# Substitutions at the interface of a minibinder with ribosomal protein L7Ae

The binder covers a mostly helical surface of 50S ribosomal protein L7Ae from Candidatus Woesearchaeota, where leucine, isoleucine, methionine and histidine side chains lie among glutamates. It is a 90-residue minibinder that meets this surface with its first two helices. All structures and binding effects described here are computational predictions, not experimental measurements.

Target sequence: MVGKEISKEMVDKVLEAIEIAKTTGKIKKGTNETTKAVERGTAKLVAVAKDASPPEIVMHIPLLSEEKGILCVEIPSKEALGASAGIDVPTASVAIVQEGEAKKLIKEIVEKNKPAKKEEAQKEEAQKEEKKTE

Starting binder sequence: SEEERRRVRKLRREIAMYRRYVEYWKRNGRDEELRYSAFLGLRVLYRMARKLSKKYKREFTRQLKELFRRLGLDEEYEELREEVDAAERQ

Predicted structure:
Amino acid sequence: MVGKEISKEMVDKVLEAIEIAKTTGKIKKGTNETTKAVERGTAKLVAVAKDASPPEIVMHIPLLSEEKGILCVEIPSKEALGASAGIDVPTASVAIVQEGEAKKLIKEIVEKNKPAKKEEAQKEEAQKEEKKTE
Amino acid sequence: SEEERRRVRKLRREIAMYRRYVEYWKRNGRDEELRYSAFLGLRVLYRMARKLSKKYKREFTRQLKELFRRLGLDEEYEELREEVDAAERQ
Repeated sequence: MVGKEISKEMVDKVLEAIEIAKTTGKIKKGTNETTKAVERGTAKLVAVAKDASPPEIVMHIPLLSEEKGILCVEIPSKEALGASAGIDVPTASVAIVQEGEAKKLIKEIVEKNKPAKKEEAQKEEAQKEEKKTE
Repeated sequence: SEEERRRVRKLRREIAMYRRYVEYWKRNGRDEELRYSAFLGLRVLYRMARKLSKKYKREFTRQLKELFRRLGLDEEYEELREEVDAAERQ
């Protein structure tokens, strides 16, 4: 089971982004809702718990996210992930669907941790867009 | 190629994990939501396998077909195979 491993500093930024999006935007909590957000392409950032128990319940999320070009990151603790989402219980996954005031923070996280496939596609499209508009 | 070897290692790891998932699913009453989640993951792996060279493509599509079968997803497998076949003809 593999979301993208990220630094401790980035983990903290992801948790902060979730907290901000919870209050100023919109998040989805739990595996079913996160899965739907990824399938529909509405997720802006996805986080999965490295210690999901059992790990089988979130195995599809990183795979589906990669196919959809959505960054999926690992958070070490389902307790920390749940706390960032504003619930008293651990949660195995969270999706940010509306950034709210976390938009710049989420953009920074995504740009610094892009999936290889999405990074290549975004680079090519950005170059094409600049060329067309100039 | 190095990129293909990386995808092969990933496929082997993920397929092994999905074999465990089938056993977990059976122990959990063959829950429909768990089965659907497996279908989503296996579909990604199938598309990944279809992009490999002929030797690896044959190896992994055979293994993935068996996983679809064990989950009771034979029709979904055939529909997926036909969808990918059609896409490759473009």

Each variant is made from, and compared with, the current lead, which is initially the starting design. Substitutions are always in the binder.

## Helix 1 beside target E56 and M59

The first variant is M17Q+Y21A. In the starting design, binder M17 rests against target M59, and binder Y21 against target E56. When the pair is applied, predicted binding strengthens, and the variant becomes the current lead. Q17 hydrogen-bonds to the backbone of target M1, and A21 meets target M59. Binder Y18 gains hydrogen bonds to the target backbone at M59 and H60, while binder L34 reaches target E56. The helices may seat more closely, but neither substitution can be credited alone.

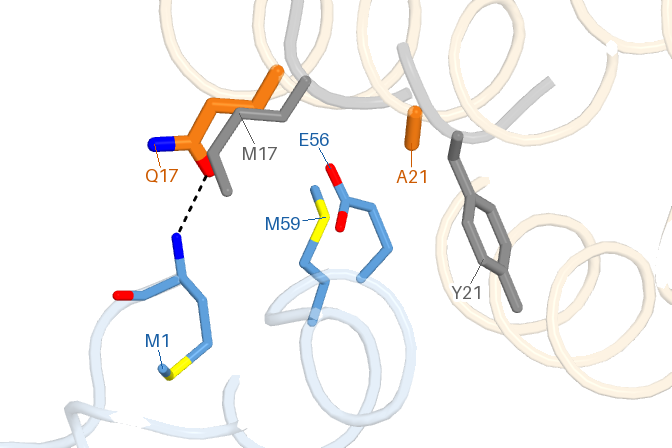
M17Q+Y21A near target M1, E56 and M59, with old side chains in gray, new ones in orange and target residues in blue. Throughout, dashed lines are the polar contacts of just the one model drawn; the text counts only contacts that most of the models share.

## Helix 2 beside target L63 and E67

R47K alters an arginine that forms a salt bridge with target E67. With lysine in place, the binder is predicted to bind much worse, and the lead is unchanged. K47 only grazes the glutamate, and binder V44 loses contact with it. The shorter side chain may struggle to deliver its charge in this pose.

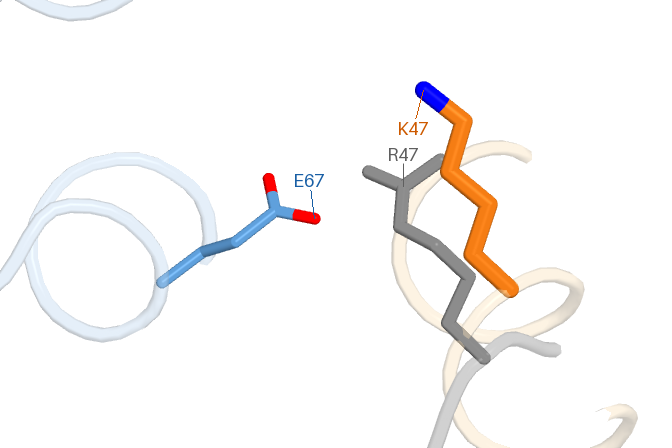
R47K beside target E67.

In V44W+M48F, the original valine sits against target L63, L64 and E67, while the methionine brushes target L63 and E66. The pair is expected to lower affinity sharply and is discarded. The binder can no longer be placed reliably on the target. Crowding by the aromatic rings is a plausible cause, although their effects are not separated.

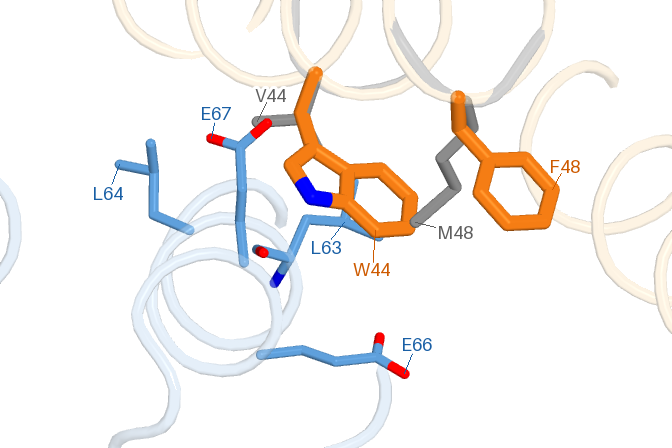
V44W+M48F laid onto the earlier design's pose, with target L63, L64, E66 and E67.

## Helix 1 near target P54, E56 and M59

Y24N replaces a tyrosine lying against target P54 and E56. Once it is applied, modelled binding strengthens, and the substitution is carried forward. N24 hydrogen-bonds to target E56, and binder S37 gains hydrogen bonds to target H60 and the backbone of target E56. A compact amide donor probably suits the glutamate better than a bulky ring does.

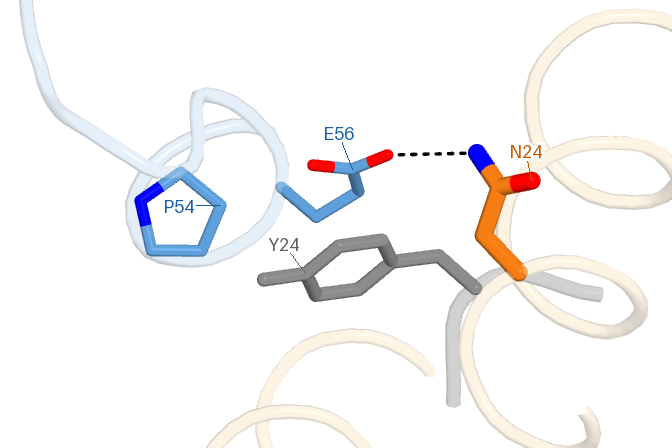
Y24N with target P54 and E56.

Q17V changes a glutamine that, in the current lead, only skims target M59. With valine here, the binder is predicted to bind worse, so Q17 stays. V17 makes no persistent target contact, and binder Y18 loses its hydrogen bond to the backbone of target H60. The cost may therefore arise through the neighbouring residue.

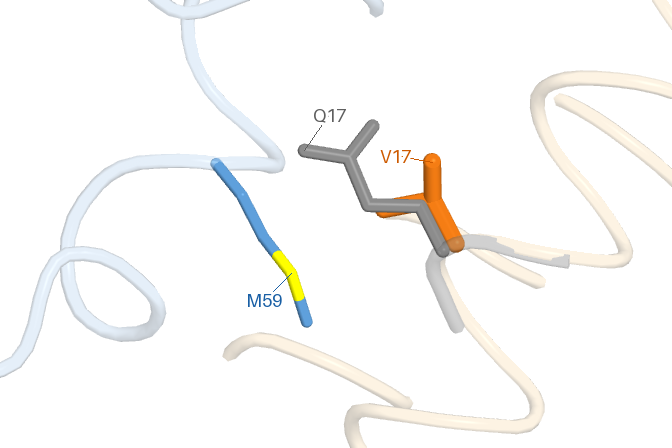
Q17V near target M59.

## Both helices along target M59 to E66

L45A shortens a helix 2 leucine that contacts target L63. It is expected to reduce affinity greatly and is not kept. Alanine makes no lasting contact with the target, which probably leaves a gap where the two leucines shielded each other from water.

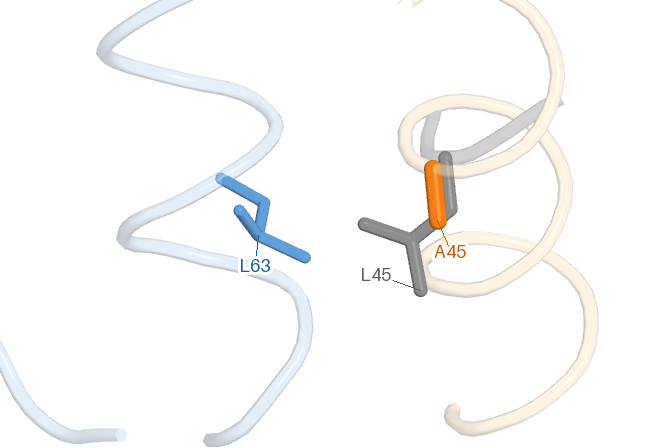
L45A beside target L63.

Q17T again replaces the helix 1 glutamine at the edge of target M59. When it is applied, binding is predicted to weaken, and the lead stands. T17 still brushes that methionine, but the bond from binder Y18 to the target H60 backbone disappears. Threonine and valine are both short and β-branched, suggesting that shape matters more here than polarity.

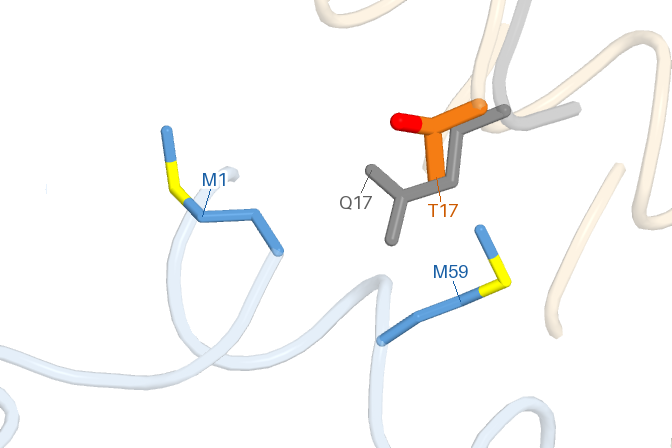
Q17T with target M1 and M59.

E14I+L45W changes one residue on each helix, both of which lean on target L63. With this pair in place, computed binding is far poorer, and the variant is dropped. No dependable bound arrangement emerges. Tryptophan may be too large where alanine is too small, but the loss of binder E14 could also contribute.

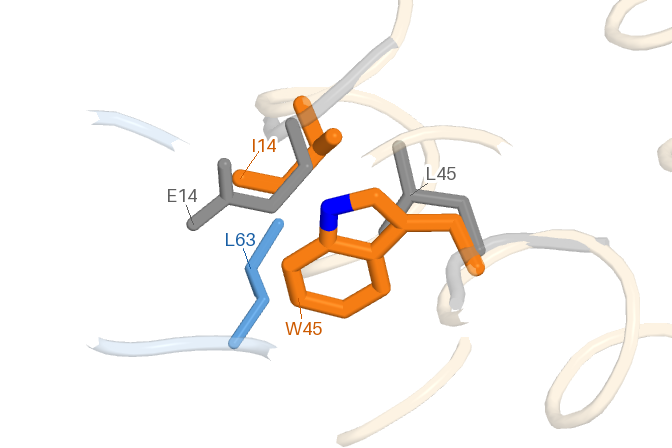
E14I+L45W laid onto the earlier design's pose, beside target L63.

Y18W replaces the helix 1 tyrosine that contacts target M59 and L63 and hydrogen-bonds to the target H60 backbone. The substitution is expected to lower affinity substantially and is rejected. W18 touches all of these residues but lacks the hydrogen bond, and the binder shifts. Binder A21 gains contact with target E56, while binder S37 loses its bonds to target E56 and H60. Extra ring surface apparently cannot compensate for the lost polar interactions.

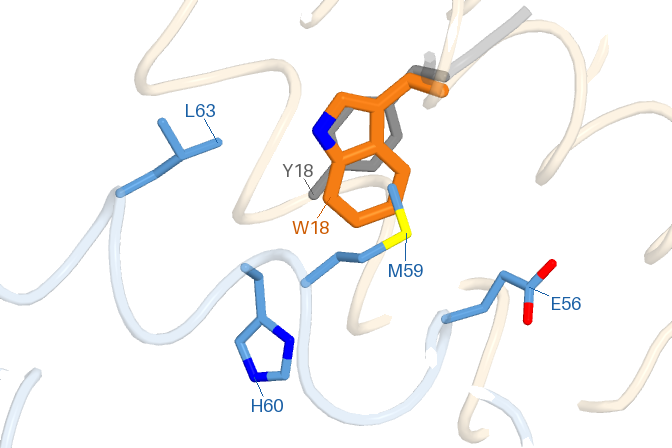
Y18W among target E56, M59, H60 and L63.

K10Y removes a helix 1 lysine that is salt-bridged to target E66. When it is applied, predicted binding weakens markedly, so K10 is retained. Y10 makes only glancing contact with target M1, L63 and E66, although binder S37 gains packing against target H60. Loss of the charge pair is the likely cause.

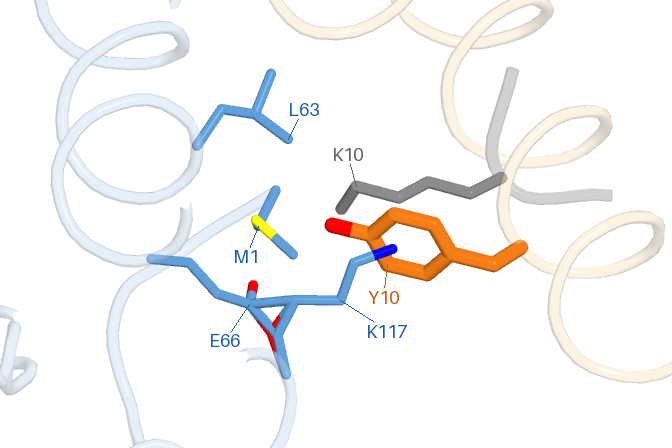
K10Y with target M1, L63, E66 and K117.

## Helix 2 near target T31, E39 and I57

E33K reverses the charge of a residue resting on target I57. With lysine in place, the binder is predicted to bind about as well, and the lead is unchanged. K33 scarcely reaches the isoleucine, suggesting that neither this contact nor the charge contributes much.

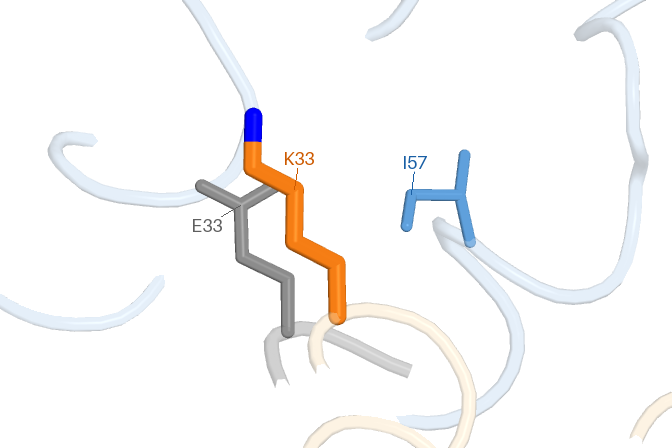
E33K beside target I57.

S37Y replaces a serine that contacts target I57 and hydrogen-bonds to target H60 and to the target backbone at E56 and I57. It is expected to raise affinity, and this variant becomes the current lead. Y37 lies against target T31, I57 and H60 in a shifted pose. Binder A21 gains contact with target E56 and binder L40 with target L64, while binder L34 leaves target P54. The added packing seems to outweigh the serine's hydrogen bonds.

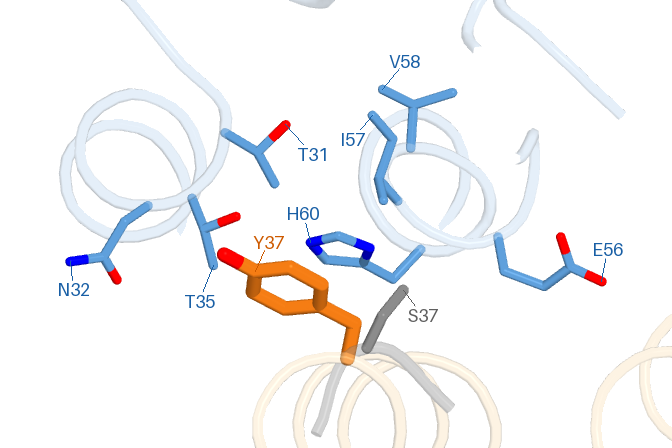
S37Y among target residues including T31, E56, I57 and H60.

L40K introduces a charge where leucine contacts target E39, H60 and L64. When it is applied, modelled binding holds roughly steady, and the lead keeps L40. K40 preserves those contacts, reaches target T35 and forms a salt bridge with target E39. The cost of partly burying a charge may cancel the gain.

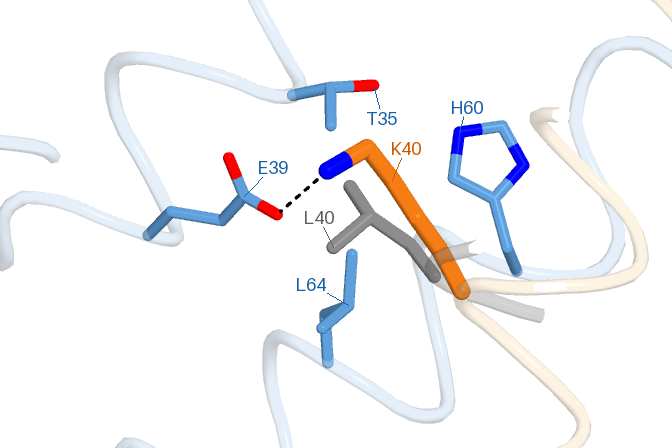
L40K with target T35, E39, H60 and L64.

## The binder's N-terminus and the rim at target E67

E4Y changes an early helix 1 residue that has no stable contact with the target. With tyrosine there, predicted binding is much the same, and the substitution is not adopted. Y4 likewise makes no sustained contact, presumably because it lies too far away.

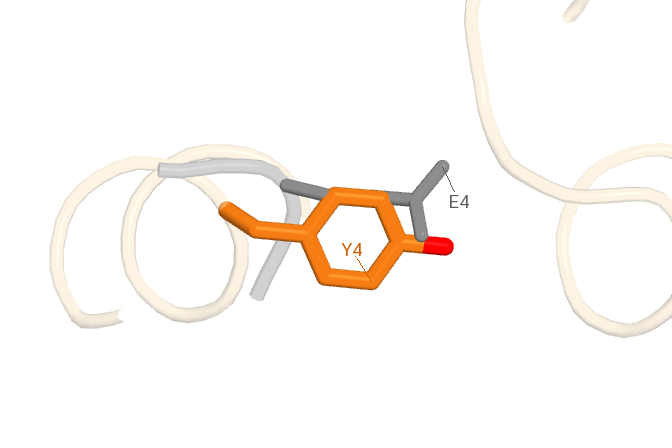
E4Y, with no target residue close enough to be drawn.

R47K is now made in the lead carrying N24 and Y37, where the arginine both lies against target E67 and forms a salt bridge with it. Here it is expected to leave affinity essentially intact, and R47 remains. K47 keeps the salt bridge, although binder Y37 loses contact with target I57. Together, the two R47K variants suggest that the bridge is what matters, and that lysine's ability to form it depends on the surrounding design.

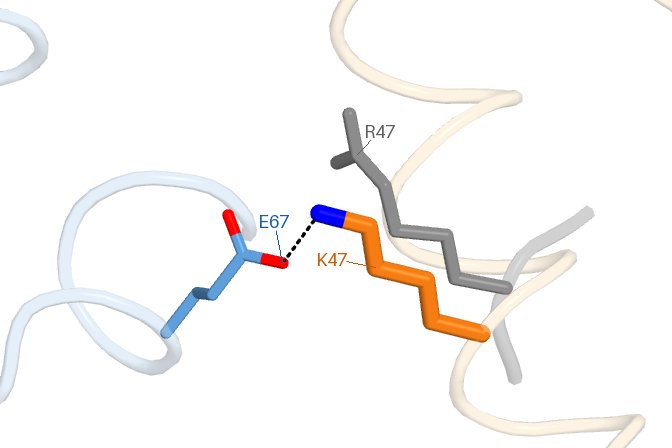
R47K next to target E67.

## Both helices around target H60 and L64

A21Y+G41A restores tyrosine where alanine contacts target E56 and M59, and replaces a helix 2 glycine that skims target H60 and L63. When both are applied, computed binding is about level, and neither is carried forward. Y21 keeps the alanine's contacts and hydrogen-bonds to the target E56 backbone, while A41 meets target H60. However, binder Y18, Y37 and L40 lose contact with target L63, I57 and H60, respectively. These gains and losses plausibly balance.

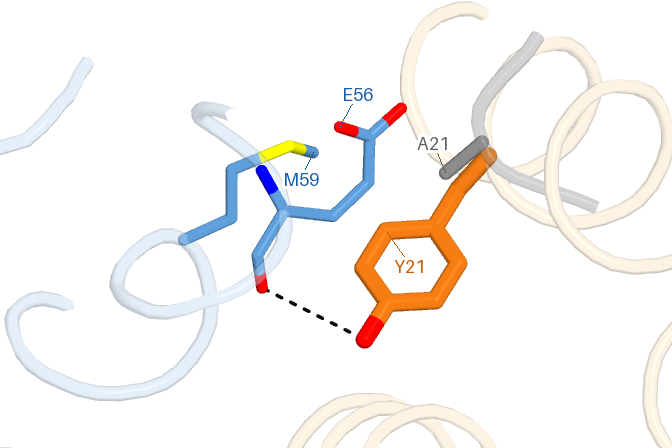
A21Y with target E56 and M59.

V44I enlarges the helix 2 valine seated against target L63, L64 and E67. With isoleucine in place, the binder is predicted to bind worse, so valine stays. I44 has the same partners, but binder L40 loses contact with target L64. Even one extra carbon may prop the helix away from the surface.

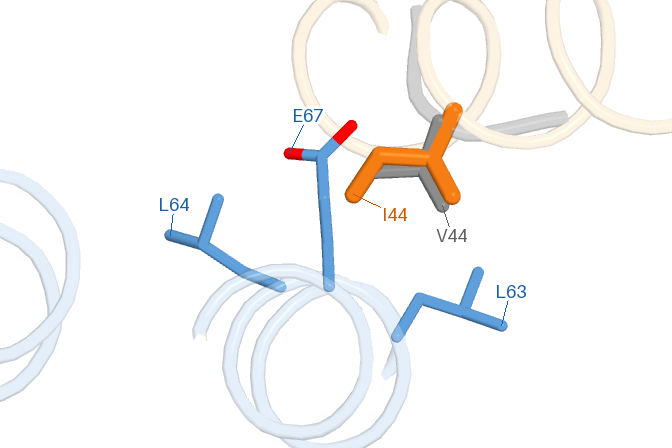
V44I with target L63, L64 and E67.

Y37L replaces the helix 2 ring that contacts target T31, I57 and H60. It is expected to leave affinity about the same, and the lead keeps Y37. Leucine reaches the same residues, although binder L40 parts from target L64. Nonpolar bulk thus appears sufficient here, without a ring or hydroxyl.

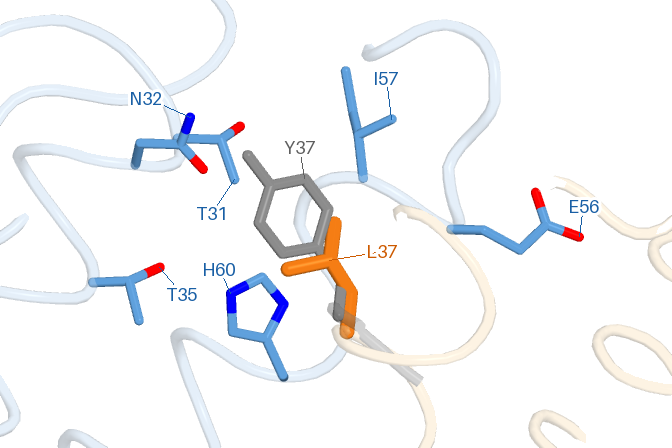
Y37L among target residues including T31, I57 and H60.

## The interface as a whole

The best design carries M17Q+Y21A+Y24N+S37Y. It is predicted to bind far better than the starting design, and its interface is modelled with confidence.

Final binder sequence: SEEERRRVRKLRREIAQYRRAVENWKRNGRDEELRYYAFLGLRVLYRMARKLSKKYKREFTRQLKELFRRLGLDEEYEELREEVDAAERQ

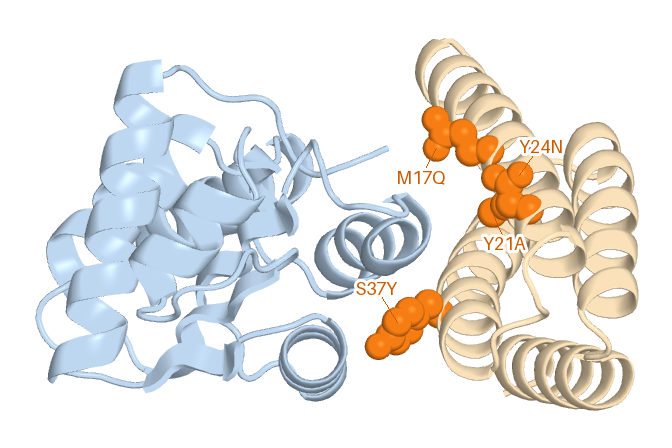
The final complex, with the target in pale blue, the binder in pale orange and side chains that differ from the start as orange spheres.

The predictions favor a closely fitted nonpolar centre around target L63 and L64, with valine at binder position 44 and leucine at 45, flanked by binder E14 and L40. They favor tyrosine at 18, which combines packing on target M59 and L63 with a hydrogen bond to the target H60 backbone, and glutamine over valine or threonine at 17. Position 37 benefits from a side chain large enough to span target T31, I57 and H60, either tyrosine or leucine.

At the acidic rim, the predictions favor complementary polar groups: binder K10 for target E66, binder R47 for target E67 and binder N24 for target E56. Binder R43 pairs with target E39, although no variant tests it. Binder positions 4, 33 and 40 tolerate the substitutions tried, as do 21 and 41 when changed together. The changes to avoid, by these predictions, are those that break the salt bridges to target E66 or E67, put tryptophan at binder position 18, truncate binder L45, or add bulk at and around binder V44.